Designing a helical minibinder against bacterial S23 ribosomal protein

The chemical problem at this site was its mixed character. The bacterial S23 ribosomal protein presented aliphatic and aromatic side chains among acids, amides and bases, and a binder had to cover the greasy ones without stranding the polar ones away from water. Every structure and binding outcome here came from prediction, and none from measurement.

Target sequence: MVDYRNYTVWKKAHALVLDIYKTTRNLPSEEKFNLISQMNRAALSVPTNIVEGCGRETQKEFLRFLHISSGSAFELEYLILVCRDLKFIDIETSEELMRQIAEIKRMLFSLIQKIKSDL

Starting binder, 66 residues: DDERARLLEVAKEMIDELRRRKESGESTRAERQALLQALFGLIRALAKGDYETARRYAADFERRAS

The predicted pose of the binder on its target:
Amino acid sequence: MVDYRNYTVWKKAHALVLDIYKTTRNLPSEEKFNLISQMNRAALSVPTNIVEGCGRETQKEFLRFLHISSGSAFELEYLILVCRDLKFIDIETSEELMRQIAEIKRMLFSLIQKIKSDL
Amino acid sequence: DDERARLLEVAKEMIDELRRRKESGESTRAERQALLQALFGLIRALAKGDYETARRYAADFERRAS
């Protein structure tokens, strides 16, 4: 069992959740409530699957949860693109969130490759 | 992946349709919400690599938009 707090990717994913919540709380239209719900869920899924994987007994199970986390990062990335393209958030906000997601995706990829190499 | 790329392009068309309906005023809020749900289903299915489910959501969007 691995302590999730030792992973920089978890720390950044946790910070991203807070930034997403702040962004979705400020969305001004009730027409956006479905998008808000989906963004919050996808954002929370990234760090929670890292934590869940760290609690597993095997590296294969750890990998399974890291793949779920990676898929959630992709989903969140696309939802932010939807927000930008529908003009629900400004370009500066979308670019900052996209930068954070890209970093998290790269870190997840590196972690997955490292664990695969240890199998 | 050609299938993933094709479905991502479909998703962009769905976004454009949603923007058009809001700008035209020819749709209700409930109708646009249903269309958004189909779009989100497609995006979630794509995140999982489930192209069968993604195609079903794209078809659902098209039916609701017709």

The binder faced the target with its first two helices. Each design was built on, and compared with, the best one so far, called the parent sequence.

1. Relative to the parent sequence, p.Arg29Lys made an equivalent binder in the prediction. Arginine, on helix 2, had rested against target Glu30 and Glu31, whereas lysine only grazed Glu31. Keeping a positive charge beside this acidic loop may have been enough. The parent was retained.

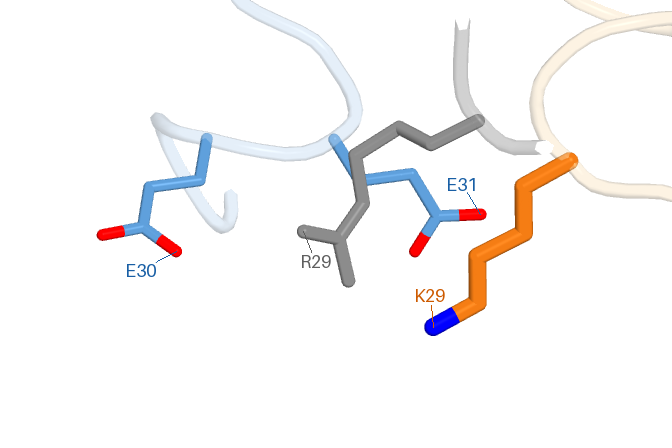
Close-up of p.Arg29Lys with target Glu30 and Glu31, showing the old side chain in gray, the new in orange and target residues in blue. Here and below, any dashes link polar atoms that lie close in one sampled model; the text counts only contacts that most of the models share.

2. The calculations indicated that p.Asp1Met was neutral toward complex formation. Neither side chain at the binder's N-terminus made lasting contact with the target. A hydrogen bond appeared elsewhere, from binder Gln33 to the backbone of target Glu31, but the substitution was not kept.

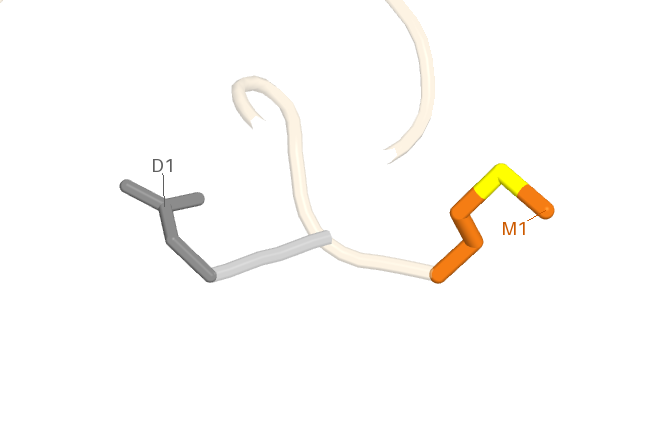
Close-up of p.Asp1Met, with the old binder laid onto the new pose and no target residue near enough to draw.

3. The p.Leu8Ala + p.Arg29Pro + p.Arg32Leu variant was expected to bind on par with its parent, which stayed in place. On helix 1, Leu8 had packed against target Phe74 and Tyr78; alanine merely brushed Tyr78. Proline gave up the contacts with the target's acidic loop, and position 32 had no lasting contact either way. Binder Asp16 and Arg19 both approached target Asp85. The lost contacts were apparently dispensable or compensated.

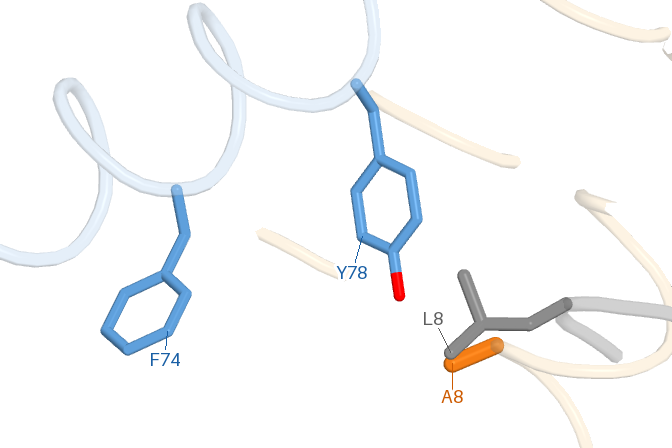
Close-up of p.Leu8Ala with target Phe74 and Tyr78.

4. The modelled interaction benefited greatly from p.Leu36Met, which became the parent sequence. Leucine, on helix 2, had scarcely reached target Glu31, whereas methionine packed against target Leu86. Its longer, unbranched side chain presumably found a hydrophobic surface that leucine could not reach.

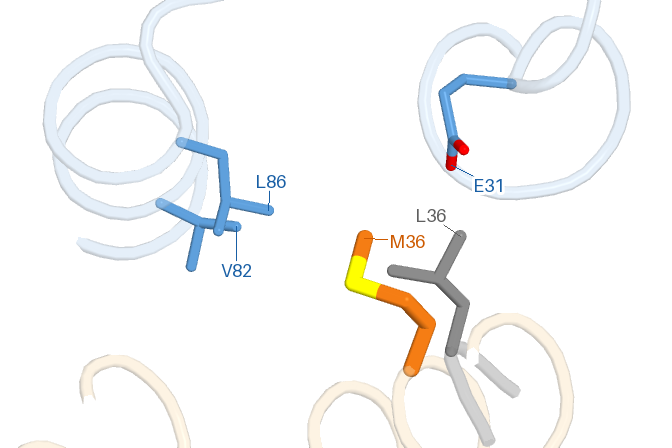
Close-up of p.Leu36Met with target Glu31, Val82 and Leu86.

5. With p.Gln33Leu + p.Leu39Asn + p.Arg44Phe, predicted affinity fell sharply, and the design was dropped. No reliable complex emerged. In the parent, these helix 2 residues had all been engaged: Gln33 lay against target Phe33, Leu39 against Val82, and Arg44 formed a salt bridge with Glu75. Putting an amide against valine or a phenyl ring against a carboxylate could each have been costly, but the effects could not be separated.

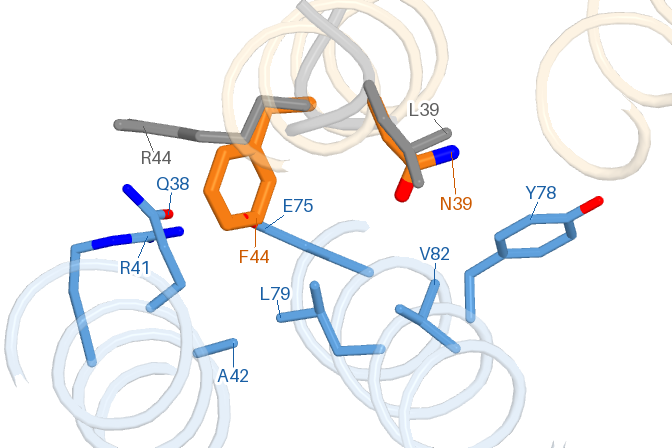
Close-up of p.Arg44Phe and p.Leu39Asn, laid onto the earlier design's pose, with target residues including Arg41, Glu75 and Val82.

6. By prediction, p.Leu39Phe made a much looser binder, and it was discarded. Leucine had fitted against target Val82, but with phenylalanine the binder could not be placed with confidence. Since both residues are hydrophobic, the likely difficulty was shape, with too little room for a rigid ring.

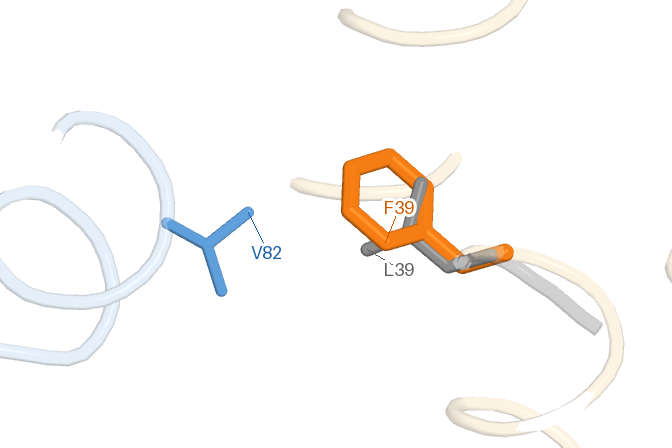
Close-up of p.Leu39Phe with target Val82.

7. Relative to the parent sequence, p.Gln37Asn + p.Arg44His + p.Lys48Phe made a better predicted binder, and all three were carried forward. Arg44 had paired with target Glu75 while sitting close to the like charge of target Arg41. Histidine hydrogen-bonded to Glu75 without that repulsion. Farther along helix 2, Lys48 had made no lasting contact, whereas phenylalanine lay on target Ile68 and Gly71, where the absence of a side chain leaves room for a ring. Asn37, like the glutamine, only skimmed target Asn34. Charge relief and new packing were both plausible contributors, though neither was tested alone.

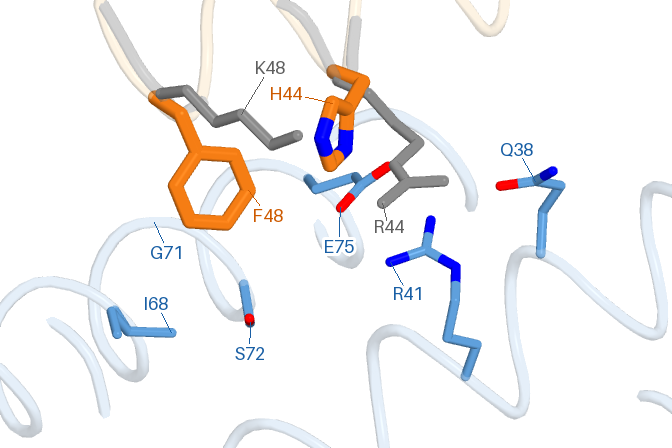
Close-up of p.Arg44His and p.Lys48Phe with target residues including Arg41, Ile68, Gly71 and Glu75.

8. The calculations indicated that p.Phe40Glu disfavored complex formation, so phenylalanine stayed. Its ring, in the middle of helix 2, had contacted target Phe33, Asn34, Leu35, Gln38 and Leu79. Glutamate kept Asn34 and Leu35 and hydrogen-bonded to the Leu35 backbone. That bond probably could not repay the lost packing and the cost of partly burying a charge.

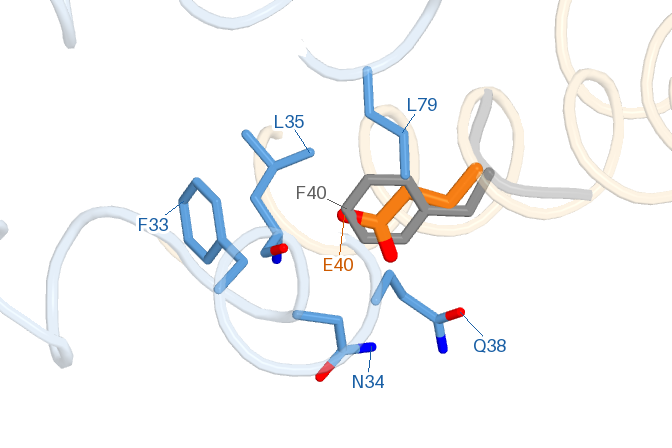
Close-up of p.Phe40Glu with target Phe33, Asn34, Leu35, Gln38 and Leu79.

9. The p.Leu39Tyr variant was expected to bind far more weakly than its parent and was set aside. Leucine's contact with target Val82 gave way to a model with no dependable binding mode. Together with design 6, this suggested that an aromatic ring was too bulky here, with or without a hydroxyl.

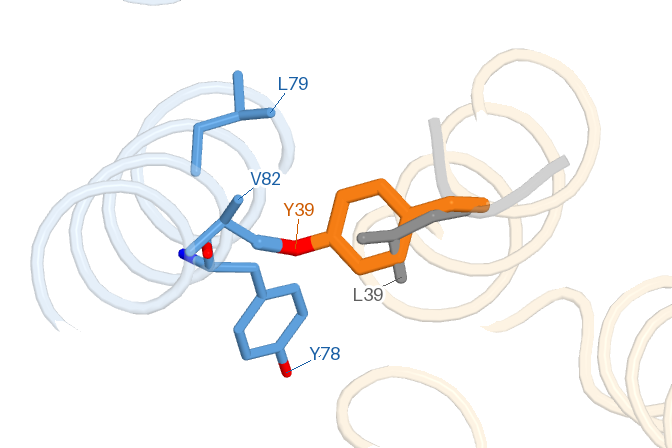
Close-up of p.Leu39Tyr with target Tyr78, Leu79 and Val82.

10. The modelled interaction suffered badly with p.Leu18Met + p.Gln33Leu + p.Phe40Lys, and none was kept. The complex was too uncertain to interpret. Previously, Leu18 on helix 1 had just reached target Leu86, Gln33 had lain on target Phe33, and Phe40 had covered the patch around target Leu35. After design 8, a charge at position 40 was the natural suspect, although p.Gln33Leu had also been present in design 5.

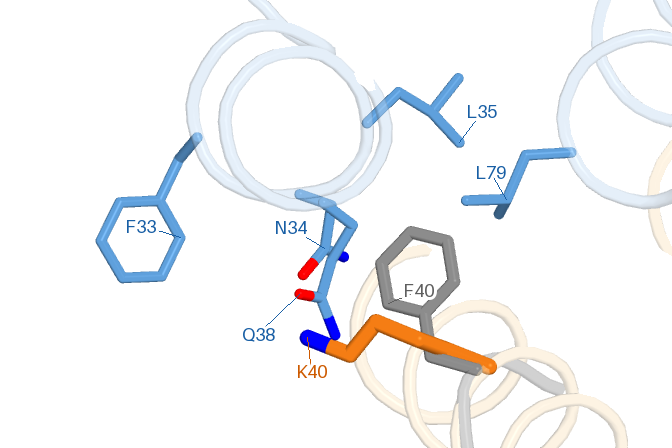
Close-up of p.Phe40Lys with target Phe33, Asn34, Leu35, Gln38 and Leu79.

11. With p.Arg19Gln + p.Arg29Tyr + p.Phe48Tyr, computed affinity dropped steeply, and the parent stood. Arg19, on helix 1, had hydrogen-bonded to the backbone of target Asp85, and Arg29 had packed on target Phe33; their replacements made only glancing contacts. Tyr48 kept the packing on target Ile68 and Gly71 and added a hydrogen bond to Ser72. Removing positive charges near acidic target residues may have hurt, but the contacts did not explain so large a loss.

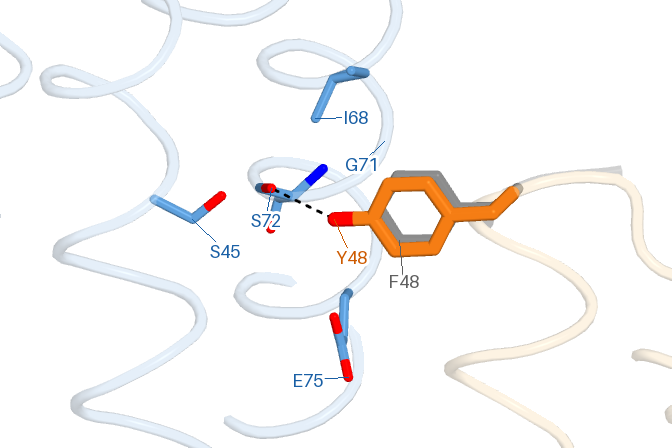
Close-up of p.Phe48Tyr with target Ser45, Ile68, Gly71, Ser72 and Glu75.

12. The combination p.Leu39Tyr + p.Phe40Val + p.Ile43Gln likely made a far looser binder in the modelling, and was not pursued. No convincing complex was found. These residues had formed a hydrophobic strip on helix 2, facing target Val82, Leu35 and Tyr78, respectively. Tyr39 alone had been enough for such a result, so little could be learned about valine or glutamine.

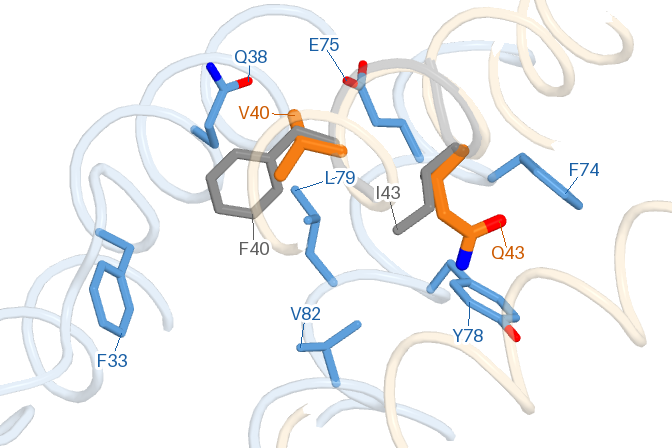
Close-up of p.Phe40Val and p.Ile43Gln, laid onto the earlier design's pose, with target residues including Gln38, Glu75, Tyr78 and Leu79.

13. Relative to the parent sequence, p.Lys22Tyr made a better predicted binder and was adopted. Lysine, late in helix 1, had only brushed target Glu31, Leu86 and Phe88. Tyrosine packed against them and hydrogen-bonded to Glu31. It seemed well matched to this border, offering a ring to the hydrophobic residues and a hydroxyl to the acid. Binder Glu23 also gained a salt bridge with target Lys87, while binder Arg29 and Arg32 left target Phe33.

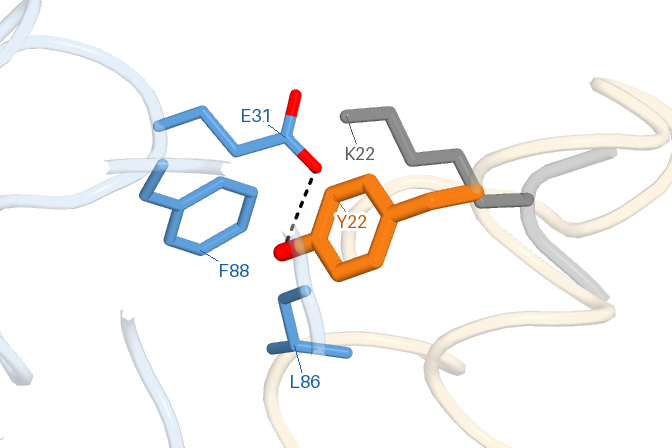
Close-up of p.Lys22Tyr with target Glu31, Leu86 and Phe88.

14. The calculations indicated that p.Arg32His + p.Met36Tyr + p.Ala47Trp strongly disfavored complex formation, and the design was rejected. Its position on the target was unresolved. Arg32 had been marginal, near target Glu31, but Met36 had packed on target Leu86, and Ala47 had sat against target Gly71, Phe74 and Glu75. A large ring at either of those last two positions could have wedged the helices apart.

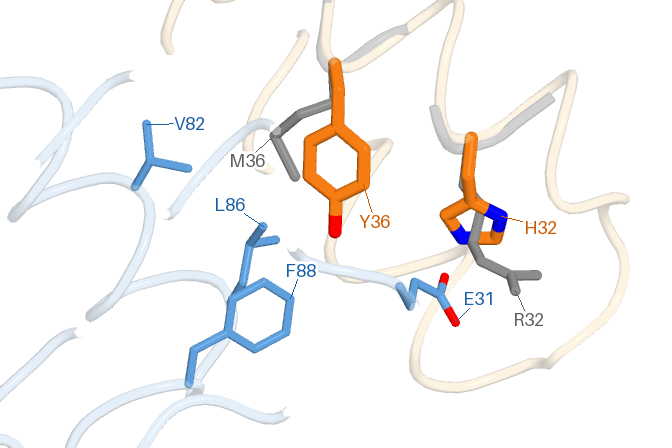
Close-up of p.Met36Tyr and p.Arg32His, laid onto the earlier design's pose, with target Glu31, Val82, Leu86 and Phe88.

15. The p.Asn37Leu + p.Phe40Lys + p.Ala47Phe variant was expected to bind much more weakly, leaving the parent unchanged. It too lacked a trustworthy pose. Leucine could not reproduce the hydrogen bond from Asn37 to target Asn34, lysine put a charge where Phe40 had met target Leu35 and Leu79, and phenylalanine added bulk where Ala47 had fitted closely. Any of these might have been responsible.

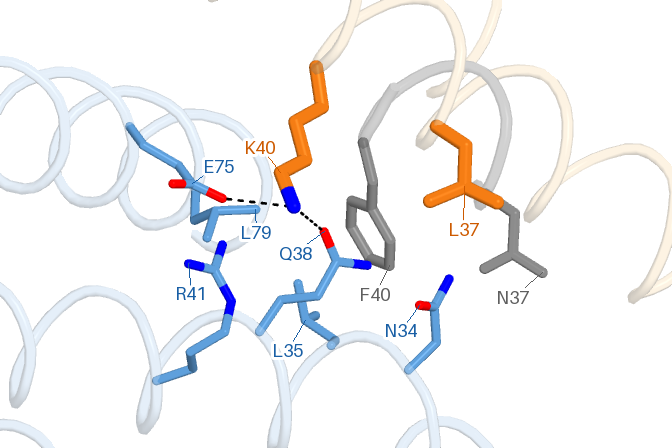
Close-up of p.Phe40Lys and p.Asn37Leu with target residues including Asn34, Leu35, Gln38 and Leu79.

16. The modelled interaction benefited from p.Leu8Lys + p.Phe40Leu, and both entered the parent sequence. Position 8 was peripheral by then, only grazing target Tyr78 as either residue. Leu40 kept the ring's contacts with target Asn34, Leu35 and Gln38 but lost Leu79. Elsewhere, binder Tyr22 gained a hydrogen bond, and Arg32 a salt bridge, to target Glu30, while helix 1 lost packing on target Tyr78. A smaller hydrophobe may have let the binder settle toward the acidic loop, though neither substitution was isolated.

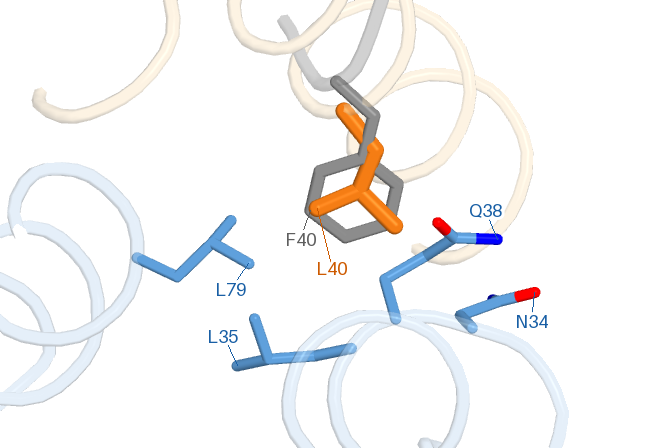
Close-up of p.Phe40Leu with target Asn34, Leu35, Gln38 and Leu79.

17. With p.Arg29Lys, tried again in this background, predicted affinity stayed about where it was. Both basic side chains lay against target Glu30, and binder Gln33 picked up a backbone hydrogen bond with target Asn34. As in design 1, the two seemed interchangeable, and arginine remained.

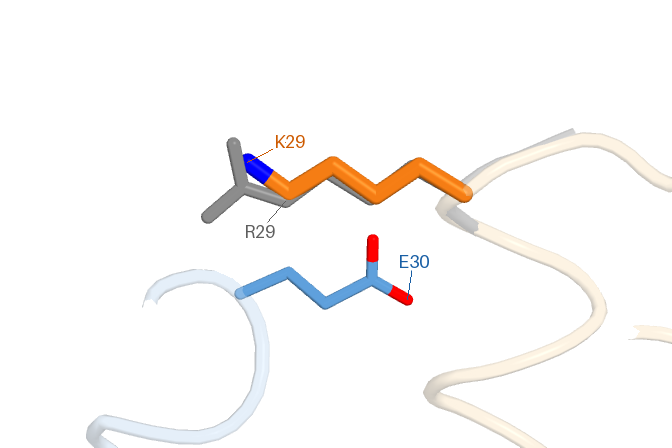
Close-up of p.Arg29Lys with target Glu30.

18. By prediction, p.Lys12His + p.Gln33Arg made the binder neither tighter nor looser, and the parent was kept. His12, on helix 1, brushed target Tyr78 and Leu81, where lysine had made no lasting contact. Arg33 gave up glutamine's hydrogen bond to the backbone of target Glu30 and just reached Asn34. These edge contacts apparently mattered little, or offset each other.

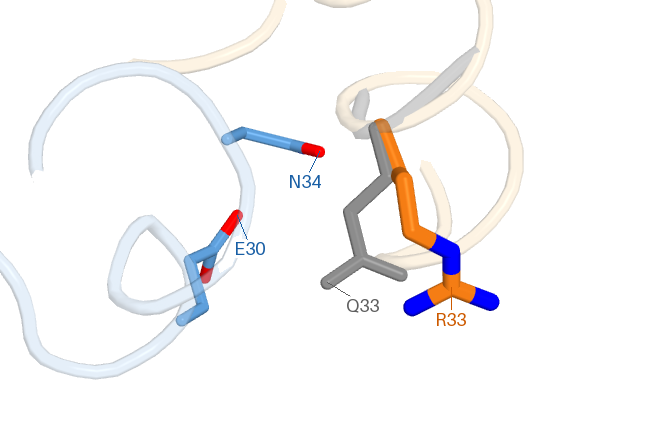
Close-up of p.Gln33Arg with target Glu30 and Asn34.

The best overall was design 16, carrying p.Leu8Lys + p.Lys22Tyr + p.Leu36Met + p.Gln37Asn + p.Phe40Leu + p.Arg44His + p.Lys48Phe. It was predicted to bind far better than the starting binder, with a confidently modelled interface.

Final sequence: DDERARLKEVAKEMIDELRRRYESGESTRAERQALMNALLGLIHALAFGDYETARRYAADFERRAS

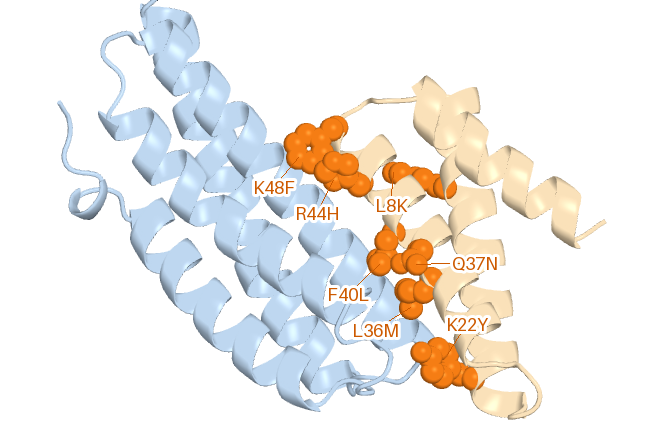
The whole final complex, with the target in pale blue, the binder in pale orange and side chains that differ from the start as orange spheres.

For this target, the predictions favored a hydrophobic strip of modest side chains along binder helix 2: Leu39 against target Val82, Leu40 against Leu35 and Gln38, Ile43 against Tyr78 and Leu79, and Ala47 against Glu75. Flexible methionine at position 36 gave the largest single-substitution gain, first meeting target Leu86 and finally Glu31 and Leu35. From helix 1, Ile15 and Leu18 covered target Val82 and Leu86.

Rings were favored toward the ends of the interface: Tyr22 between target Phe88 and the Glu30 and Glu31 carboxylates, and, as part of a combination, Phe48 over target Ile68 and Gly71. That combination also supplied His44, a hydrogen-bond partner for target Glu75 without a fixed positive charge beside target Arg41. Binder positions 1, 8, 12 and 29 tolerated the replacements seen in neutral or improved designs.

The clearest things to avoid were aromatics at binder position 39 and glutamate at 40. Lysine at 40 and large rings at 36 or 47 also looked unfavorable, although they appeared only alongside other substitutions.